Fitting a helical minibinder to a YgiT family protein

How do we cover an oily surface when charged and polar groups are scattered through it? Leucines and methionines favor nonpolar partners, while the arginines and glutamates beside them need water or a polar substitute. That is the problem posed by our target, a putative zinc finger/helix-turn-helix protein of the YgiT family from Avibacterium.

Here is the target: MERNLFEELKQGLEQMQAHLEGKTTLKTIERELPAEMGEISANEVKSIREKLNLSQSVFAKKLRMSVRTYQGWEQGKTTPNKQATLLLKMIERSPQTFEEIASL

And here is the starting minibinder, 71 residues long: SEEFIRMTLILANSYLSDILSTNDKEELKEFLPMFKFLLKILEKVVDKEEEKRFAKDALKLVDRYEKKFLN

Modelled complex:
Amino acid sequence: MERNLFEELKQGLEQMQAHLEGKTTLKTIERELPAEMGEISANEVKSIREKLNLSQSVFAKKLRMSVRTYQGWEQGKTTPNKQATLLLKMIERSPQTFEEIASL
Amino acid sequence: SEEFIRMTLILANSYLSDILSTNDKEELKEFLPMFKFLLKILEKVVDKEEEKRFAKDALKLVDRYEKKFLN
Repeated sequence: MERNLFEELKQGLEQMQAHLEGKTTLKTIERELPAEMGEISANEVKSIREKLNLSQSVFAKKLRMSVRTYQGWEQGKTTPNKQATLLLKMIERSPQTFEEIASL
Repeated sequence: SEEFIRMTLILANSYLSDILSTNDKEELKEFLPMFKFLLKILEKVVDKEEEKRFAKDALKLVDRYEKKFLN
């Protein structure tokens, strides 16, 4: 059976609501990430941005992250975490869709 | 595309799981902005009005959560 991802999100938000209201305590919840969650190199991060024809500052702002954090990724000083890696790989697969969404 | 929506949902669920598993304000400062960003993407890319409304309501909840736990 394929995961019902919307229902999972709804259930998690219900837990967030309950915690906000003081009705529950935090608990560990594990979610599987896609198999393609390998590491992403600094050169790959840079390539994704350059294909979109965006400056580091603009790209970081569209991703809702600090420019300094983003620059560290491109310089190889730090590595994106598992979630940021997936986001960057999603953008690599669908740059046009990302540009439309990032205009938010 | 359906695959983009699926990946957005997988990522949103992963961030939400991490948010609900931590009391660390520094982790929350990292996770909450990205979760909100993913919900805004979801609102734009889903087709059904009820799904768009769900994403909008979720954003309001996350804003309240952020205010309570990050001040």

The binder has three helices. At the outset, its third helix lies along the target's N-terminal helix, from Phe6 to Leu20. Its first helix touches that same helix and also reaches a target loop around Ile29 and Pro34 and a helical patch around Leu86 and Met90.

The structures, and the effect of every edit, are computed rather than measured. We compare each mutant with the reference, meaning the best design so far, and all edits are to the binder.

1. We begin with I10N, in the first helix, and predicted affinity rises. Binder Ile10 rests against target Leu5 and Pro34, whereas Asn10 keeps only Leu5. The binder shifts, giving up contacts with target Gln83 and Leu87, while its Ser1 and Glu3 gain hydrogen bonds to target Glu100 and Ser94, respectively. Removing the branched, oily side chain may let the helix settle more favorably. This mutant becomes the reference.

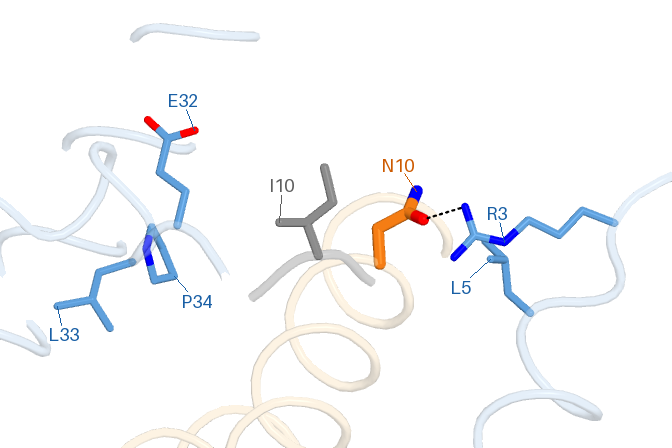
I10N, with the old side chain in gray, the new one in orange, and target residues including Leu5, Leu33 and Pro34 in blue. Here and below, any dashes link polar atoms that lie close in one sampled model; the description keeps to bonds found in a majority of the models.

2. E3Q+L16Y+L61Y is predicted to bind far worse. Binder Gln3 preserves the hydrogen bonds to target Ser94 and Gln96, so suspicion falls on the tyrosines. Binder Leu16 sits against target Gly12 and Leu13, but Tyr16 turns to Leu9 and the backbone of Glu8. Binder Leu61 covers target Leu13, Met16 and Gln17, while Tyr61 finds no lasting partner. The rings probably fit poorly between these helices, though we cannot separate the edits.

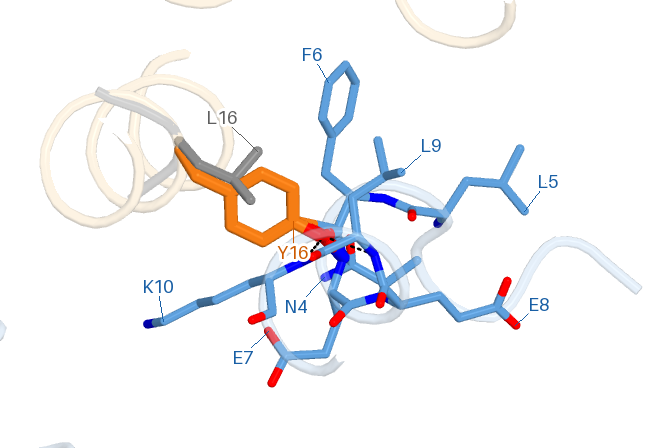
L16Y beside target Glu8 and Leu9, with the old binder laid onto the new pose.

3. With S17A+D18N+E51D, predicted affinity rises. In the first helix, binder Ser17 and Asp18 make a hydrogen bond and a salt bridge to target Arg31; afterward, Ala17 just grazes that arginine and Asn18 leans on it. In the third helix, Asp51 keeps the glutamate's contact with target Phe6 and adds a salt bridge to target Arg3. Binder Ser14 and Phe31 also pick up target Pro34 and Met37, respectively. The new contacts may outweigh the lost polar bonds, but no single edit can take the credit. All three join I10N in the new reference.

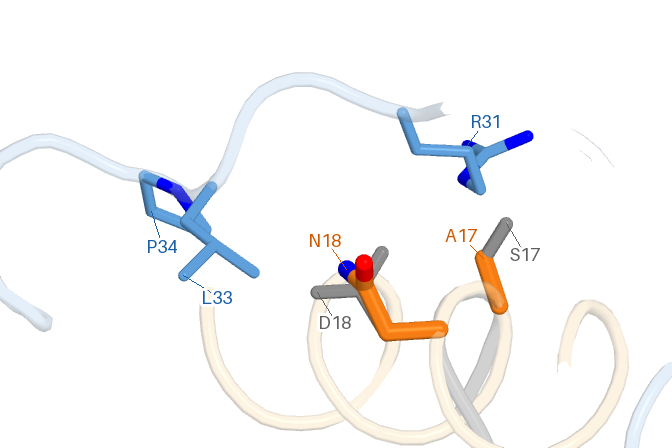
S17A and D18N near target Arg31, Leu33 and Pro34.

4. The combination F35G+V45P+K68M is expected to hurt. Binder Phe35 covers target Leu9 and Leu13, and glycine has no side chain to do that job. Binder Met68 still touches target Leu20 but loses the lysine's hydrogen bond to its backbone. Position 45 only brushes the target either way, although proline there, like glycine at 35, could unsettle the second helix. New contacts with target Arg31 apparently do not compensate, and we keep the reference.

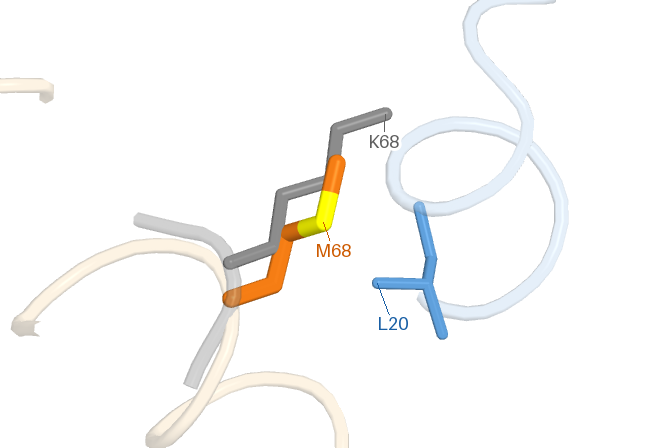
K68M next to target Leu20.

5. K40R leaves predicted affinity about where it is. Neither lysine nor arginine at this second-helix position makes a persistent target contact, and the charge stays the same. The edit is not carried forward.

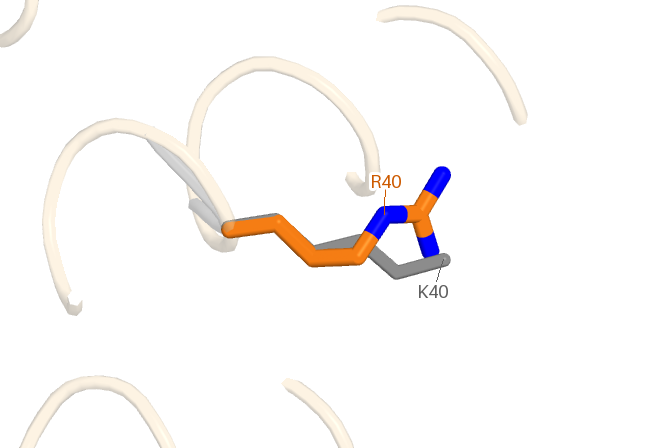
K40R, with no target residue close enough to be drawn.

6. Now take F4D, in the first helix: predicted affinity falls sharply. Binder Phe4 nestles among target Met90, Thr97, Glu100, Ile101 and Leu104. Aspartate abandons them for a salt bridge with target Arg93, and binder Ser1 and Glu3 lose their hydrogen bonds to target Glu100 and Ser94. Since this edit stands alone, we can infer that a small charged group is a poor substitute for the ring in this largely nonpolar patch, even when it finds an opposite charge nearby.

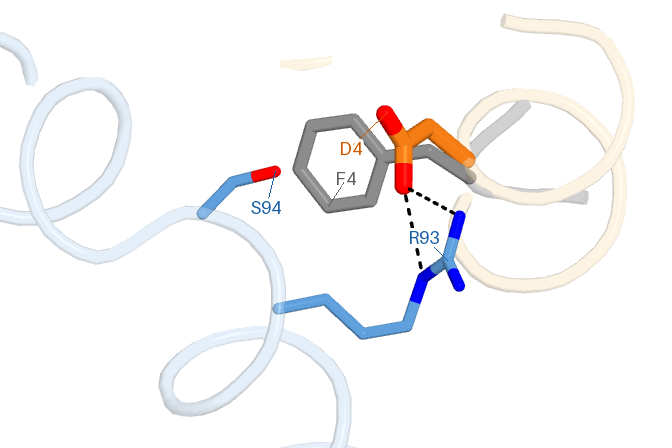
F4D near target Arg93 and Ser94, with the old binder laid onto the new pose.

7. The mutant E30S is predicted to bind about as well as the reference. Binder Glu30, in the second helix, forms a salt bridge with target Lys82, and serine offers a hydrogen bond instead. Binder Ser21 also gains a hydrogen bond to target Arg31. The charge at position 30 seems dispensable, but with nothing gained, Glu30 stays.

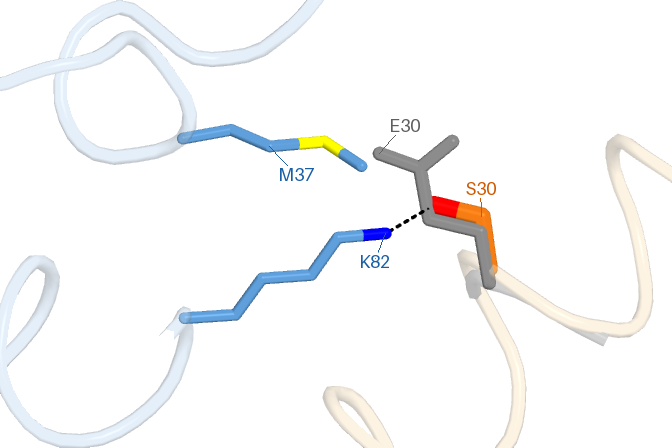
E30S with target Met37 and Lys82.

8. E3S is expected neither to help nor to hurt. Binder Glu3 hydrogen-bonds to target Ser94 and Gln96, and the shorter serine holds neither; binder Met7 also loses touch with target Arg93 and Ser94. Perhaps these bonds near the end of the helix are worth little because water can replace them. We retain Glu3.

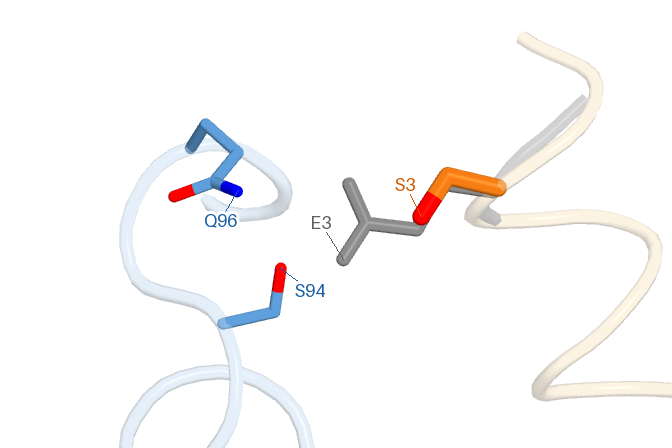
E3S with target Ser94 and Gln96.

9. For F4E+N10I+D51H, predicted affinity falls a long way. Binder Glu4 leaves the phenylalanine's nonpolar patch and bonds to target Ser94. Binder Ile10 adds target Pro34 and Leu86 to its contact with Leu5, while His51 keeps target Phe6 but loses the salt bridge to Arg3. The binder moves, and its Ser1 lets go of target Glu100. Given F4D, losing the ring is a likely cause, and undoing I10N may add to the cost.

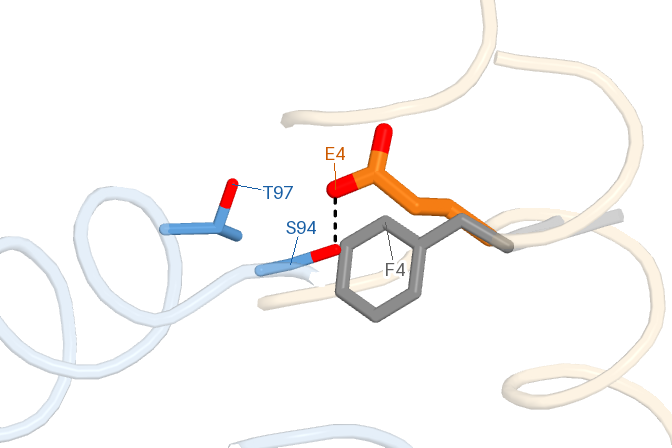
F4E near target Ser94 and Thr97, with the old binder laid onto the new pose.

10. K44R makes no real difference to predicted affinity. Binder Lys44, in the second helix, lies against the target's terminal Leu104. Arginine does the same and adds a hydrogen bond to that residue's backbone. A bond to a potentially mobile chain end may be worth little, and the reference stands.

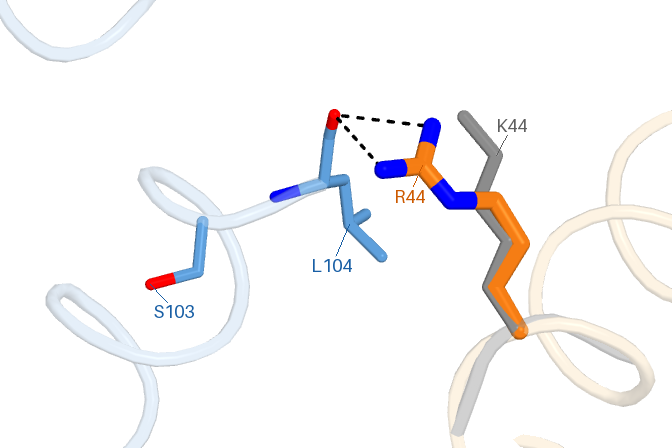
K44R beside target Ser103 and Leu104.

11. With E30D, predicted affinity holds steady. The shorter acid keeps the salt bridge to target Lys82 without the glutamate's packing, and binder Ser21 again gains a hydrogen bond to target Arg31. Together with E30S, this suggests that several polar side chains serve equally here. We do not adopt the edit.

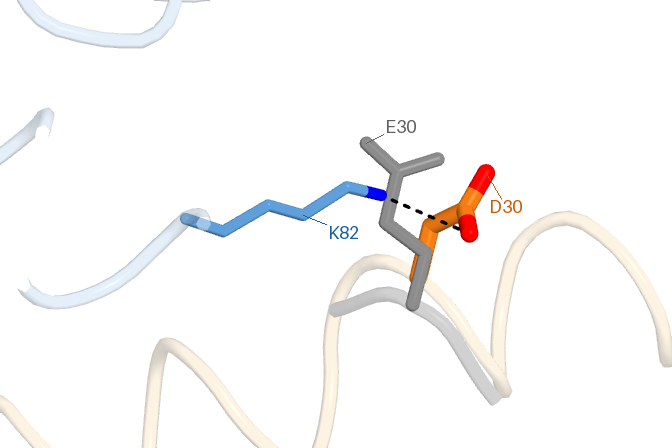
E30D next to target Lys82.

12. N10G is predicted to bind much like the reference. Glycine gives up the asparagine's contact with target Leu5; elsewhere, binder Phe31 loses target Met37 and binder Ser21 gains a bond to target Arg31. Think back to I10N. If having no side chain does about as well as asparagine, that gain probably comes from removing isoleucine more than from adding an amide. Asn10 remains.

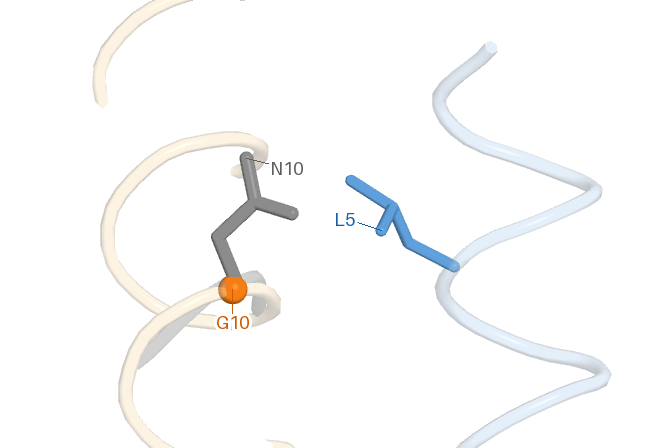
N10G next to target Leu5.

13. The expected effect of L9M+L11I+D51N is roughly neutral. Like the leucines they replace, binder Met9 touches target Leu5 and Phe6, and binder Ile11 touches target Glu36, Leu86 and Met90. Binder Asn51 loses the salt bridge to target Arg3 and only skims Phe6, while binder Asn10 picks up a hydrogen bond to that arginine. The salt bridge therefore looks nonessential, at least in this company. None of these edits is kept.

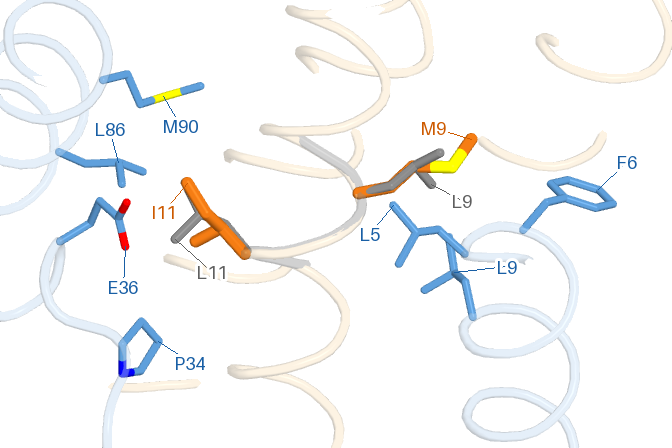
L9M and L11I among target Leu5, Phe6, Glu36, Leu86 and Met90.

14. After L11Y, predicted affinity is essentially unchanged. Tyrosine keeps the leucine's contacts with target Leu86 and Met90 and trades Glu36 for Met37, which binder Phe31 no longer touches. There seems to be room for a ring here, but no net reward, so Leu11 stays.

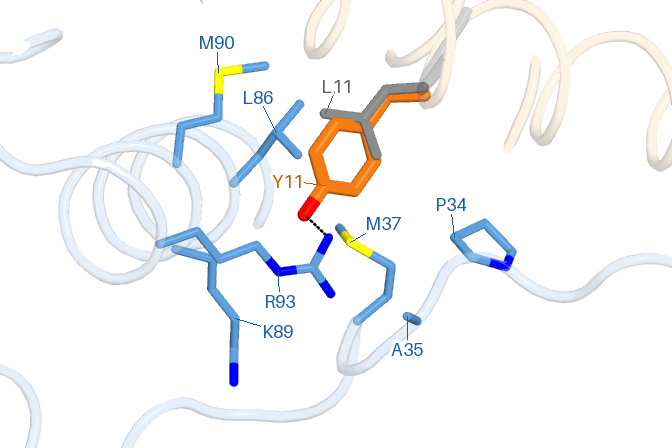
L11Y among target Met37, Leu86 and Met90.

15. E2D+F4E+D51E is expected to hurt badly. Shortening binder Glu2 removes a close approach to the target's own Glu2, which ought to ease repulsion. Binder Glu51 keeps target Phe6 but loses the salt bridge to Arg3. Binder Glu4 again exchanges the nonpolar patch for target Ser94, and the binder shifts, losing hydrogen bonds from its Ser1 and Glu3. An acid in place of Phe4 is the thread shared with mutants 6 and 9, and the likeliest explanation.

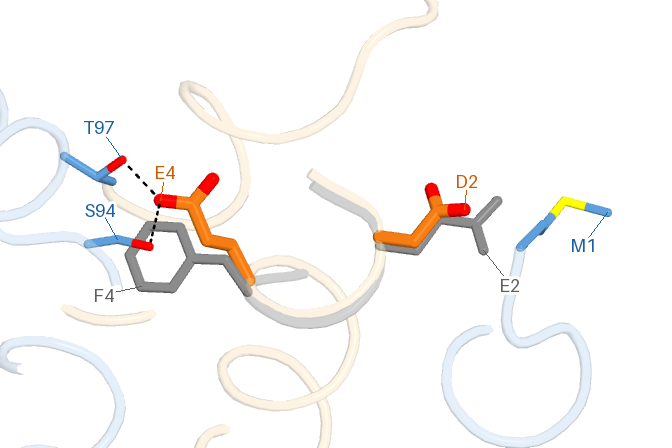
E2D and F4E with target Met1, Ser94 and Thr97, the old binder laid onto the new pose.

16. L11W+S21W+I41Y is predicted to bind much worse. Binder Trp11 keeps target Glu36 and Leu86 but loses Met90, which leucine, isoleucine and tyrosine all reach. Binder Ser21 makes a backbone-to-backbone hydrogen bond with target Ile29; Trp21 loses it and lies against target Glu30 and Arg31. Binder Tyr41 keeps target Leu104 and adds Ile101. So much added bulk may spoil the fit, though we cannot say which ring is responsible, and the mutant is set aside.

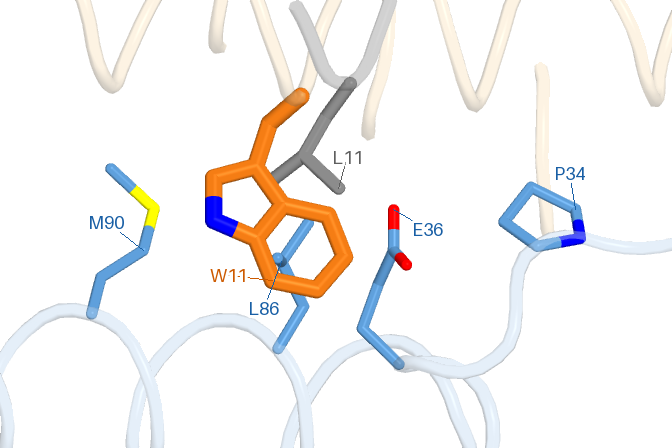
L11W among target Pro34, Glu36, Leu86 and Met90.

The best design overall is mutant 3, which carries I10N+S17A+D18N+E51D and is predicted to bind far better than the start, with a confidently modelled interface.

Its sequence is: SEEFIRMTLNLANSYLANILSTNDKEELKEFLPMFKFLLKILEKVVDKEEDKRFAKDALKLVDRYEKKFLN

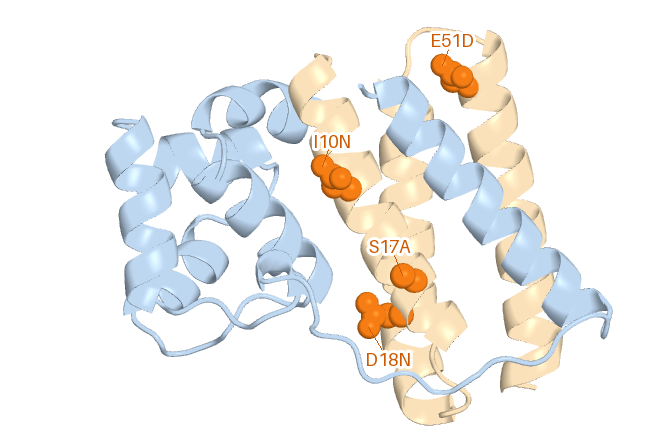
The whole final complex, with the target in pale blue, the binder in pale orange, and the side chains of I10N+S17A+D18N+E51D as orange spheres.

So what does this target want from a binder? The predictions favor well-fitted nonpolar side chains on two surfaces. On the target's C-terminal helices, binder Phe4 covers the patch around Met90 and Ile101, and position 11 reaches target Leu86 and Met90 with leucine, isoleucine or tyrosine. Along the target's N-terminal helix, binder Leu16, Phe35 and Leu61 gather around target Leu13, although we see them changed only in combinations. Binder Phe54 and Tyr65 extend that surface but are untested.

Elsewhere on the binder, the predictions favor asparagine or glycine over isoleucine at position 10, and Ala17, Asn18 and Asp51 as a set. They are indifferent to the polar swaps tried singly at positions 3, 30, 40 and 44. They argue most clearly against an acid at position 4. With less certainty about each edit, they also disfavor tyrosines at 16 and 61, tryptophans at 11 and 21, and glycine or proline in the second helix. In these models, preserving the nonpolar fit matters more than adding a salt bridge or hydrogen bond at its edge.